Biochemist: The target is a glutaredoxin domain-containing protein from Puccinia.

Target sequence: MLSIFRMMRSFTNCSLLKMSTNTNVPSINELNKIQSSIDSLISSNKVMIFSKSYCPYCERSKRFLSDKLDTIQNKEIKIKSLELDLEPNGTIIQNLLSKRLNKEKISVPQIFINSQHIGGCDDLLAKEQKGELDQLL

Starting minibinder: DSSELQLKFDTLDYQLNQEEADIKEILKYVVELIEKFQDDEQFKKKDKELAEKFEEIIKKGGPGTLKKLRELFKEVLRVMRSINKEKNQ

Predicted structure:
């Protein structure tokens, strides 16, 4: 048994750790629930866009994808977007996304297709230029 | 498995960067994560050093104890991330 594990576990039962809780910080359980909903959004939607309602690149990405889907006449694919600026947990979601993407900070949009991270608006348009987007859709 | 552990590291990282987060909740979570490394040879190499740091912080006590604990937990997280990253190579 690791010494640090034994020592820390013993200390978790110590009343000396009685501290005031701050309700402004989400609990670990709440964070894990938010992580699960991010997973669900990415896995349940063929196209998922993490967005902000005021962002021109987000609007451009949504319009481009909508036009692309009309062009290939695939009515079964729906674009799901989440407007982080309008979500109660939007800042937390953006922070957790940055960690998932192994980045200190991320911008919007963040686009996922078939659960694959495409990137932002420029990355989406680059996929189109390379002729790689149609096979994802 | 590996992606599930990575998400748990991200949750811990989030909490560790919140100045007002509940240190007791964090400690319990760190203990849970370290348990997964009980048989890891690379973690065993760090065990004595980390345990001595934890003991020193607790033994000294006083002002700044919570801040020092948070910094130690960040170091523990870095060790676990490093080991997990190496396993994926």
């Amino acid at each position: 048994m690791l010494s640090i594990f034994r020592m820390m576990r013993s200390f978790t039962n110590c009343s000396l750790l009685k501290m005031s809780t701050n309700t402004n910080v989400p609990s670990i359980n709440e964070l894990n629930k938010i992580q699960s909903s991010i997973d669900s959004l990415i896995s349940s939607n063929k196209v998922m866009i993490f967005s902000k309602s005021y962002c021109p690149y987000c609007e451009r990405s949504k319009r481009f994808l909508s036009d692309k889907l009309d062009t290939i006449q695939n009515k079964e694919i729906k674009i799901k977007s989440l407007e982080l600026d309008l979500e109660p947990n939007g800042t937390i979601i953006q922070n957790l996304l940055s960690k998932r993407l192994n980045k200190e900070k991320i911008s919007v949009p963040q686009i996922f297709i078939n659960s694959q991270h495409i990137g932002g608006c420029d990355d989406l348009l680059a996929k189109e230029q390379k002729g790689e987007l149609d096979q994802l859709l | 498995d590996s992606s599930e552990l990575q998400l748990k590291f991200d949750t811990l990282d989030y909490q560790l960067n919140q100045e007002e987060a509940d240190i007791k909740e964090i400690l319990k979570y760190v203990v849970e994560l370290i348990e997964k490394f009980q048989d890891d040879e690379q973690f065993k190499k760090k065990d004595k050093e980390l345990a001595e740091k934890f003991e020193e912080i607790i033994k000294k006590g006083g002002p700044g104890t919570l801040k020092k604990l948070r910094e130690l937990f960040k170091e523990v997280l870095r060790v676990m991330r490093s080991i997990n990253k190496e396993k994926n190579q």

Structural biologist: All structures and binding effects here are computed predictions, not measurements.

Biochemist: Briefly, what does Leu7→Asn in the binder do to binding?

Structural biologist: It greatly improves predicted binding and becomes the running best. Leu7, in helix 1, only grazes the target's Gln35, Asp39 and Arg100. Asparagine rests against Gln35, makes a backbone hydrogen bond with it, and also hydrogen-bonds to Asp39. A small amide probably suits this polar patch better than a hydrocarbon does.

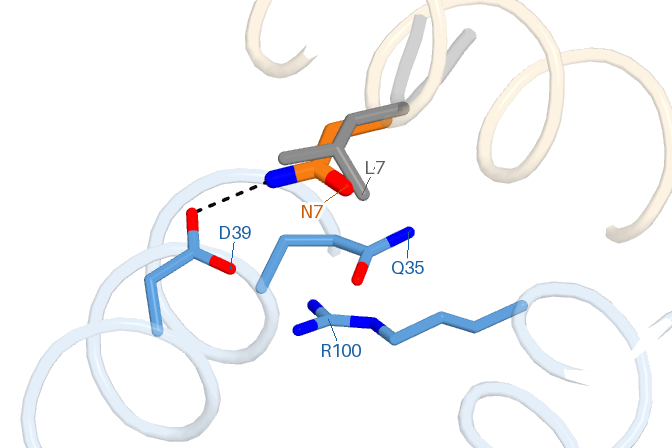
Leu7→Asn, with the old side chain gray, the new one orange, and target Gln35, Asp39 and Arg100 blue. Dashes in these pictures mark polar contacts in a single prediction; some don't hold up in repeat predictions, and the text doesn't count them.

Biochemist: Would Ser3→Arg + Thr11→Ile be preferred over the running best?

Structural biologist: Yes, it is predicted to bind better, and both helix 1 mutations carry forward. Ile11 gives up threonine's hydrogen bond to target Asn32 but still lies against Ile28, Leu31 and Asn32, a partly hydrophobic surface that may favor it. Ser3 has no stable contact, while Arg3 approaches target Arg100, a normally unfavorable pairing of like charges. Binder Asn7 also loses its backbone hydrogen bond. Neither mutation can be credited separately.

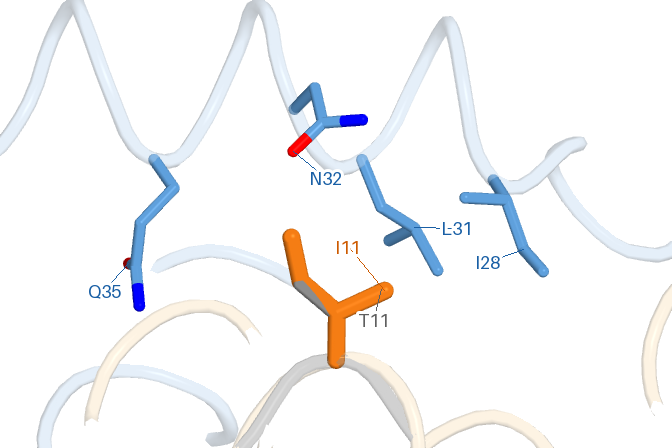
Thr11→Ile beside target Ile28, Leu31, Asn32 and Gln35.

Biochemist: Should Gln15→Leu + Tyr29→Lys + Leu72→Tyr be considered a gain-of-binding mutant?

Structural biologist: No, predicted binding falls sharply. In helix 1, Leu15 still meets target Ile28 and Leu31 but cannot make glutamine's hydrogen bond to the Pro26 backbone. In helix 2, Lys29 replaces a ring with a charged chain against target Ile28. In helix 4, Tyr72 presses on target Met8, which leucine only brushes. Any of these could contribute.

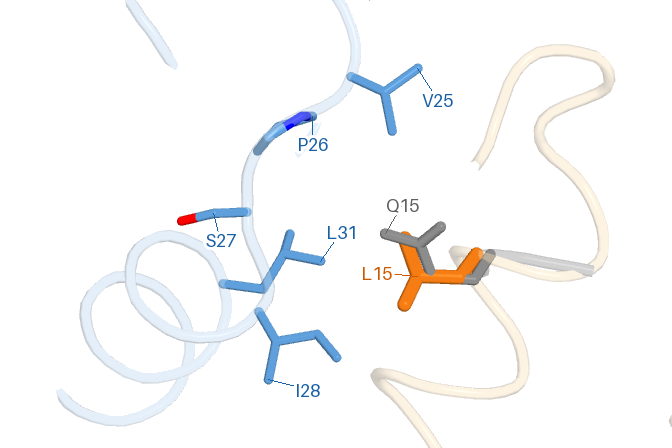
Gln15→Leu near target Pro26, Ile28 and Leu31.

Biochemist: How does Val31→Ile affect binding?

Structural biologist: It has essentially no predicted effect, so valine stays. Either side chain reaches from helix 2 to the target's Phe5, Met8 and Arg9. The extra carbon finds no new partner, which suggests valine is already large enough.

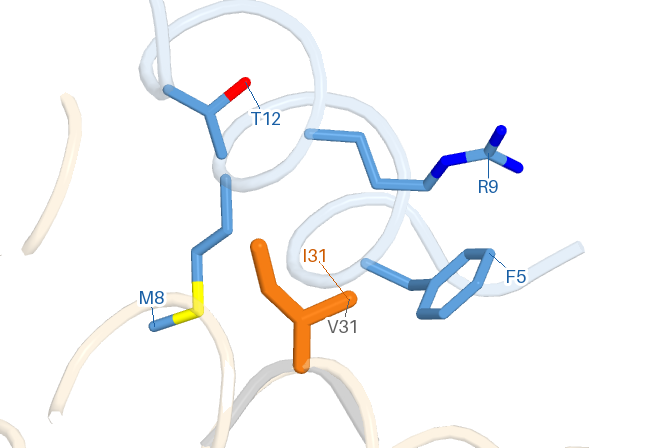
Val31→Ile among target Phe5, Met8, Arg9 and Thr12.

Biochemist: Would Tyr29→Leu + Val31→Ile engage the target better than the running best?

Structural biologist: No, the running best is predicted to bind better. Since Val31→Ile alone is neutral, Tyr29→Leu is the likely cause. Leucine still touches target Ile28, but perhaps cannot cover it as the broad tyrosine ring does. Farther away, binder Gln38 loses its contact with target Met1 and its hydrogen bond to the Leu2 backbone.

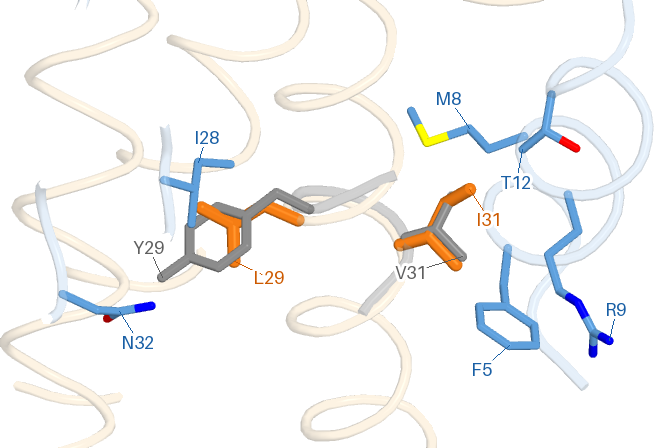
Tyr29→Leu + Val31→Ile with target Phe5, Met8, Arg9 and Ile28.

Biochemist: Does Asp10→Leu + Lys24→Phe + Ile58→Val count as a gain of binding?

Structural biologist: No, it is a large predicted loss. Leu10 in helix 1 touches target Lys99, as aspartate does, and adds Arg100, but offers no negative charge to these basic residues. Phe24 in helix 2 settles on target Ser15, whereas lysine only skims that region. Val58 in helix 3 keeps target Phe11 with a smaller side chain. Lost charge complementarity may matter, though the mutations are not separated.

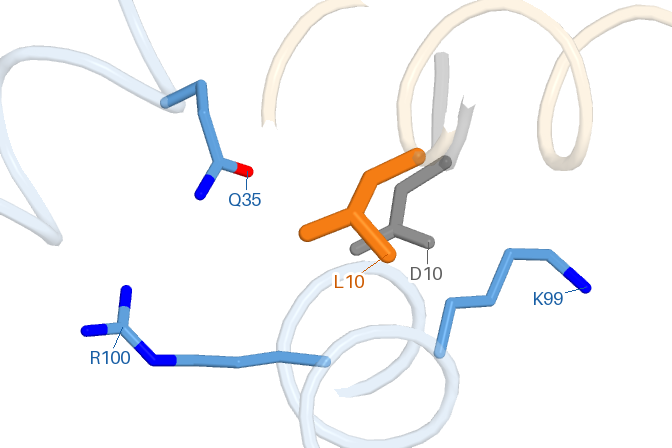
Asp10→Leu beside target Gln35, Lys99 and Arg100.

Biochemist: Briefly: Phe73→Tyr and binding?

Structural biologist: It severely impairs predicted binding. Both rings reach from helix 4 to target Met8, but in the mutant, binder Ile11 loses target Ile28 and Asn32, and binder Tyr14 loses target Leu96. A polar hydroxyl may be poorly tolerated in this hydrophobic spot, shifting how the helices sit.

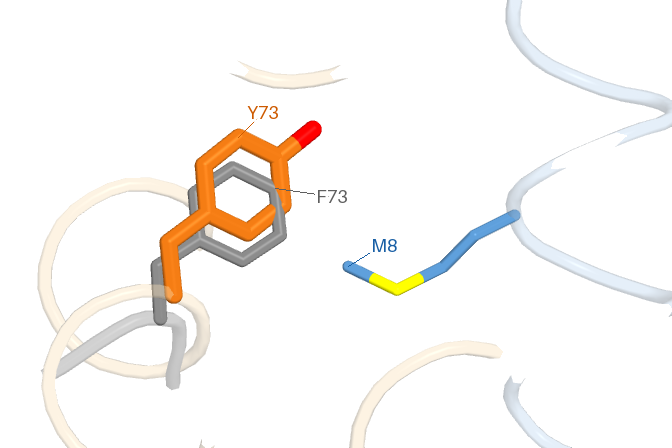
Phe73→Tyr next to target Met8.

Biochemist: Would Lys24→Gln + Gln38→Val be preferred over the running best?

Structural biologist: No, neither design is predicted to bind better, so these are not kept. Gln24 turns lysine's glancing contacts into a hydrogen bond to the target's Thr12 backbone and packing against Leu17. Val38, in a loop, retains target Leu2 and Phe5 but loses Met1 and the hydrogen bond to the Leu2 backbone. The gains and losses may cancel.

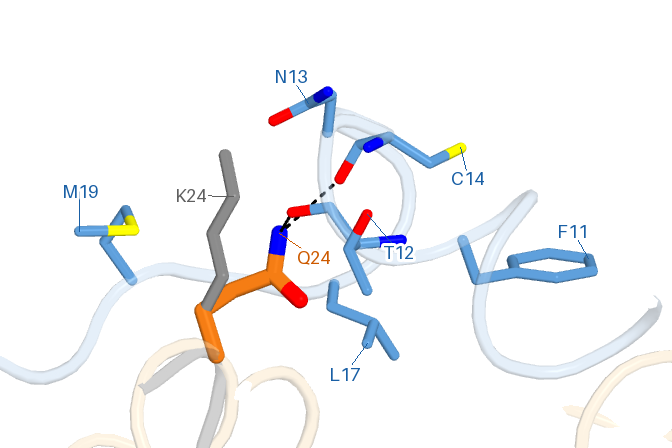
Lys24→Gln near target Thr12, Asn13, Cys14 and Leu17.

Biochemist: Is Asp13→Leu + Lys44→Arg a gain-of-binding mutant?

Structural biologist: No, modelled binding is far weaker. Asp13 in helix 1 forms a salt bridge with target Lys99, which leucine scarcely reaches. Binder Tyr14 loses that lysine too, and binder Glu25 loses its hydrogen bond to the target's Ile28 backbone. Arg44 in helix 3 makes fuller contact with target Leu2. The missing salt bridge is a plausible cause, but it is not isolated.

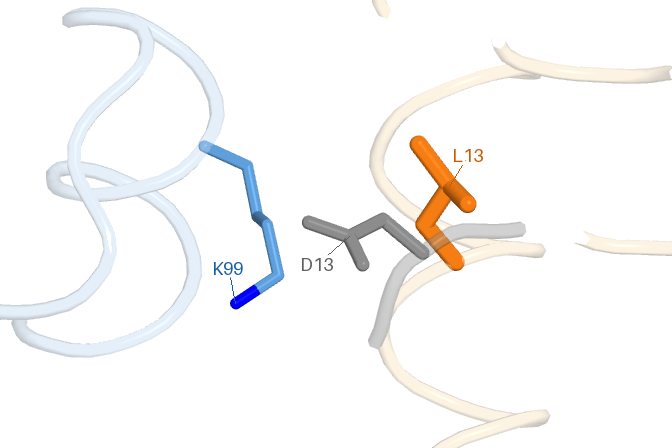
Asp13→Leu beside target Lys99.

Biochemist: What does Ile11→Lys + Gln18→His + Tyr29→Phe do to binding?

Structural biologist: It is predicted to impair it greatly. No reliable bound arrangement emerges, so the new contacts are unknown. In the running best, Ile11 and Tyr29 both touch target Ile28, and the loop residue Gln18 touches target Val25. A charge on that hydrophobic surface could be costly, but this is conjecture.

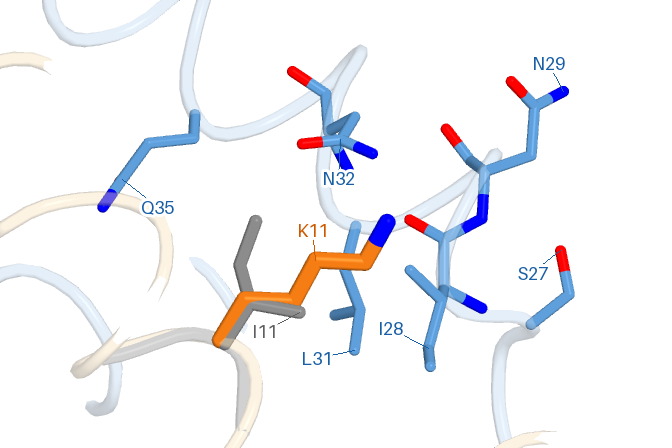
Ile11→Lys laid onto the earlier design's pose, near target Ile28, Leu31 and Asn32.

Biochemist: Would Phe73→Arg be favored over the running best?

Structural biologist: No, the running best is expected to bind far better. Phenylalanine lies against target Met8, while the arginine mutant cannot be placed on the target with any certainty. Together with the tyrosine result, this suggests that the position needs a nonpolar side chain, possibly to support the binder's own fold as well.

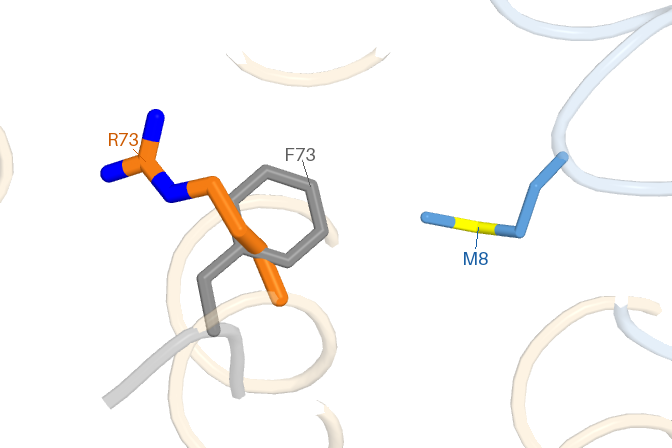
Phe73→Arg with target Met8.

Biochemist: Should Gln15→Ile + Phe37→Val be considered a gain of binding?

Structural biologist: No, the prediction is neutral, and neither is kept. Ile15 loses the hydrogen bond to target Pro26 but adds Val25 to its contacts with Ile28 and Leu31. Phe37 in helix 2 only brushes target Leu2, and valine has no lasting contact. The Pro26 bond thus seems replaceable, so its loss alone may not explain the earlier mutant containing Gln15→Leu.

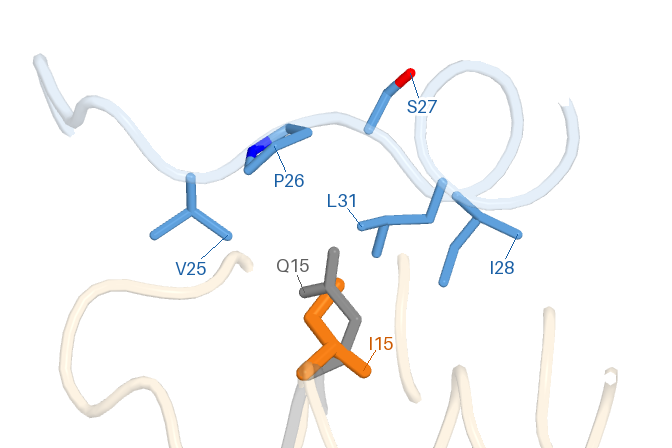
Gln15→Ile near target Val25, Pro26, Ile28 and Leu31.

Biochemist: Briefly: Glu20→Arg + Phe54→Ser and binding?

Structural biologist: No appreciable effect is predicted, so the running best stands. Binder loop residue 20 only skims target Val25 with either charge. Phe54 in helix 3 lies against target Met7, Met8 and Phe11, and serine gives up most of that packing. The contacts do not explain why this is tolerated.

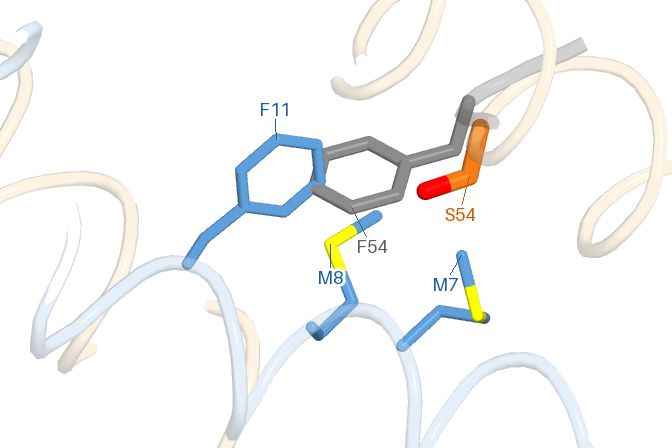
Phe54→Ser facing target Met7, Met8 and Phe11.

Biochemist: Would Ala51→Ser be preferred for engaging the target?

Structural biologist: No, predicted binding is about equal, and alanine stays. Both residues fit against target Ser3 and Ile4 from helix 3. Serine adds a hydrogen bond to the Ile4 backbone, but binder Asp47 loses one to target Ser3, so this may be an even exchange.

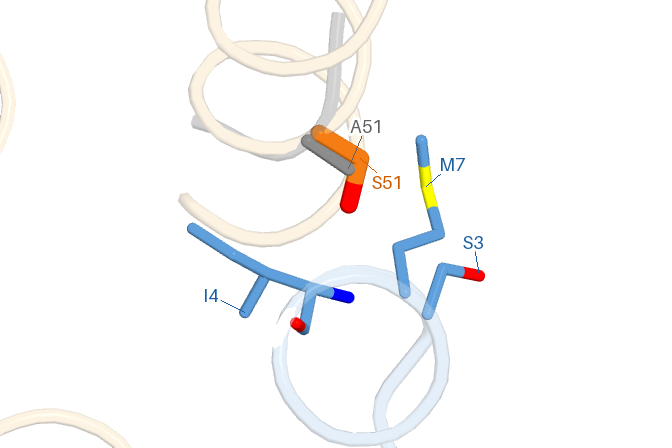
Ala51→Ser beside target Ser3, Ile4 and Met7.

Biochemist: Does Lys28→Glu + Gln42→Glu + Pro63→Gly qualify as a gain-of-binding mutant?

Structural biologist: Yes, it gains predicted binding, and all three carry forward. Binder residue 28 in helix 2 touches target Thr12 before and after, while residue 42 in helix 3 and loop residue 63 have no stable target contact in either form. The contacts leave the gain unexplained. Added negative charge might suit the target's arginine-bearing N-terminal helix, or glycine might relax the loop.

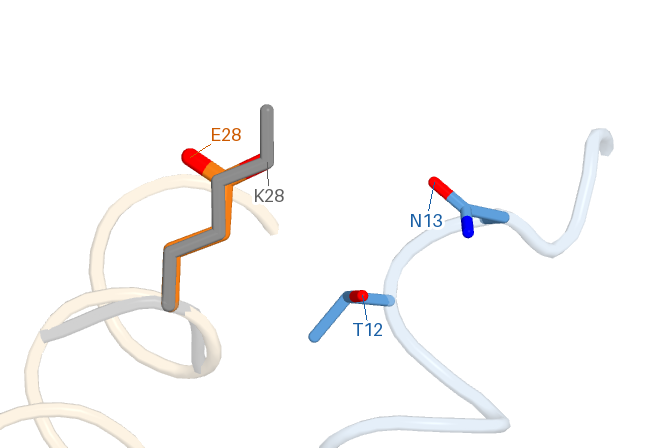
Lys28→Glu near target Thr12 and Asn13.

Biochemist: On this background, what does Val31→Ile do to binding?

Structural biologist: Again it has no clear predicted effect and is not kept. Its target partners remain Phe5, Met8 and Arg9. Binder Ile34 gains target Met8, while binder Glu28 and Leu50 lose target Thr12 and Ile4, respectively. The added bulk seems merely to redistribute the packing.

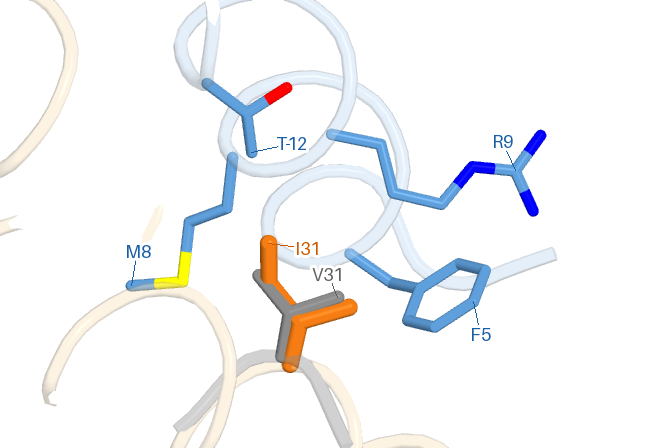
Val31→Ile with target Phe5, Met8, Arg9 and Thr12.

Biochemist: Would Glu55→Val be preferred over the running best?

Structural biologist: No, they are predicted to bind about equally, so glutamate stays. Both side chains touch target Met7 from helix 3, and glutamate's methylene groups may already supply enough nonpolar surface. Target Leu2 meanwhile exchanges binder Gln38 for Ala51 and Glu52.

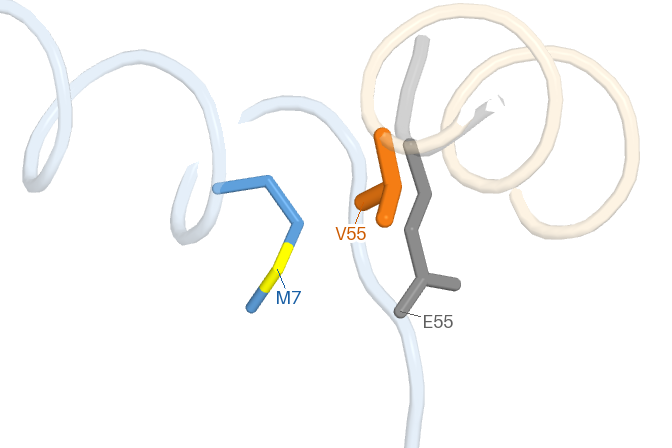
Glu55→Val next to target Met7.

Biochemist: Should Tyr29→Ile + Leu50→Tyr be considered a gain-of-binding mutant?

Structural biologist: No, computed binding drops steeply. Ile29 still meets target Ile28, and Tyr50 in helix 3 still meets target Ile4. Helix 1, however, loses contacts: Arg3 with target Arg100, Ile11 with target Ile28, and Tyr14 with target Lys99. Removing one ring or adding the other may displace the binder. Every mutant replacing Tyr29 fares worse, although each carries other mutations.

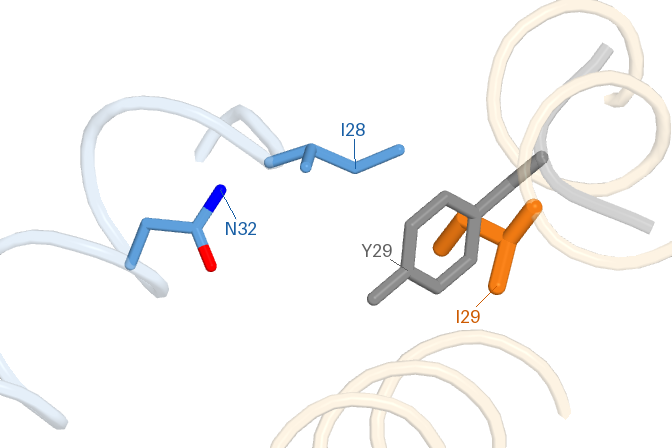
Tyr29→Ile near target Ile28 and Asn32.

Biochemist: Which design is best overall?

Structural biologist: The one carrying Ser3→Arg + Leu7→Asn + Thr11→Ile + Lys28→Glu + Gln42→Glu + Pro63→Gly. It is predicted to bind far better than the starting design, with a confidently modelled interface.

Final sequence: DSRELQNKFDILDYQLNQEEADIKEILEYVVELIEKFQDDEEFKKKDKELAEKFEEIIKKGGGGTLKKLRELFKEVLRVMRSINKEKNQ

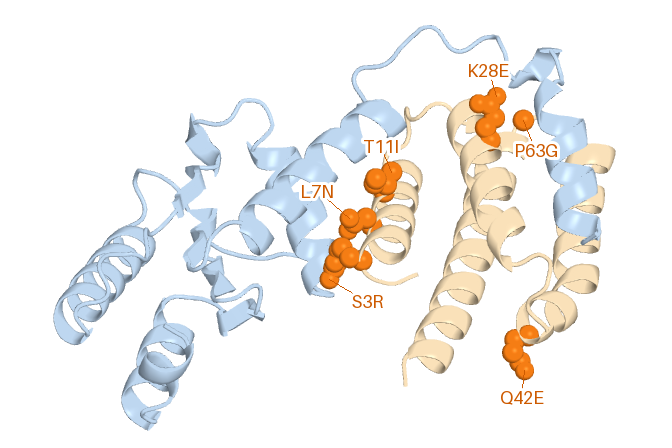
The final complex, with the target pale blue, the binder pale orange, and side chains that differ from the start as orange spheres.

Biochemist: What does this target want from a binder?

Structural biologist: The predictions favor covering two hydrophobic areas and matching the polar groups beside them. Around target Ile28 and Leu31, the binder supplies aliphatic Ile11 and aromatic Tyr14 and Tyr29. Alongside, an amide at binder position 7 pairs with target Gln35 and Asp39, the clearest single gain, and acidic residues at 10 and 13 face target Lys99.

On the target's N-terminal helix, Ile4, Phe5, Met8 and Phe11 meet nonpolar binder residues including Leu27, Val31, Ile34, Leu50, Ile58 and Phe73, while binder Asp47 hydrogen-bonds to the backbone. Extra bulk at binder position 31, a hydroxyl at 51 or valine at 55 brings no predicted benefit.

The predictions disfavor polar or charged replacements for binder Phe73. With less certainty, because those mutations come in groups, they also argue against replacing Tyr29, putting a charge at position 11, or removing the acids that face target Lys99.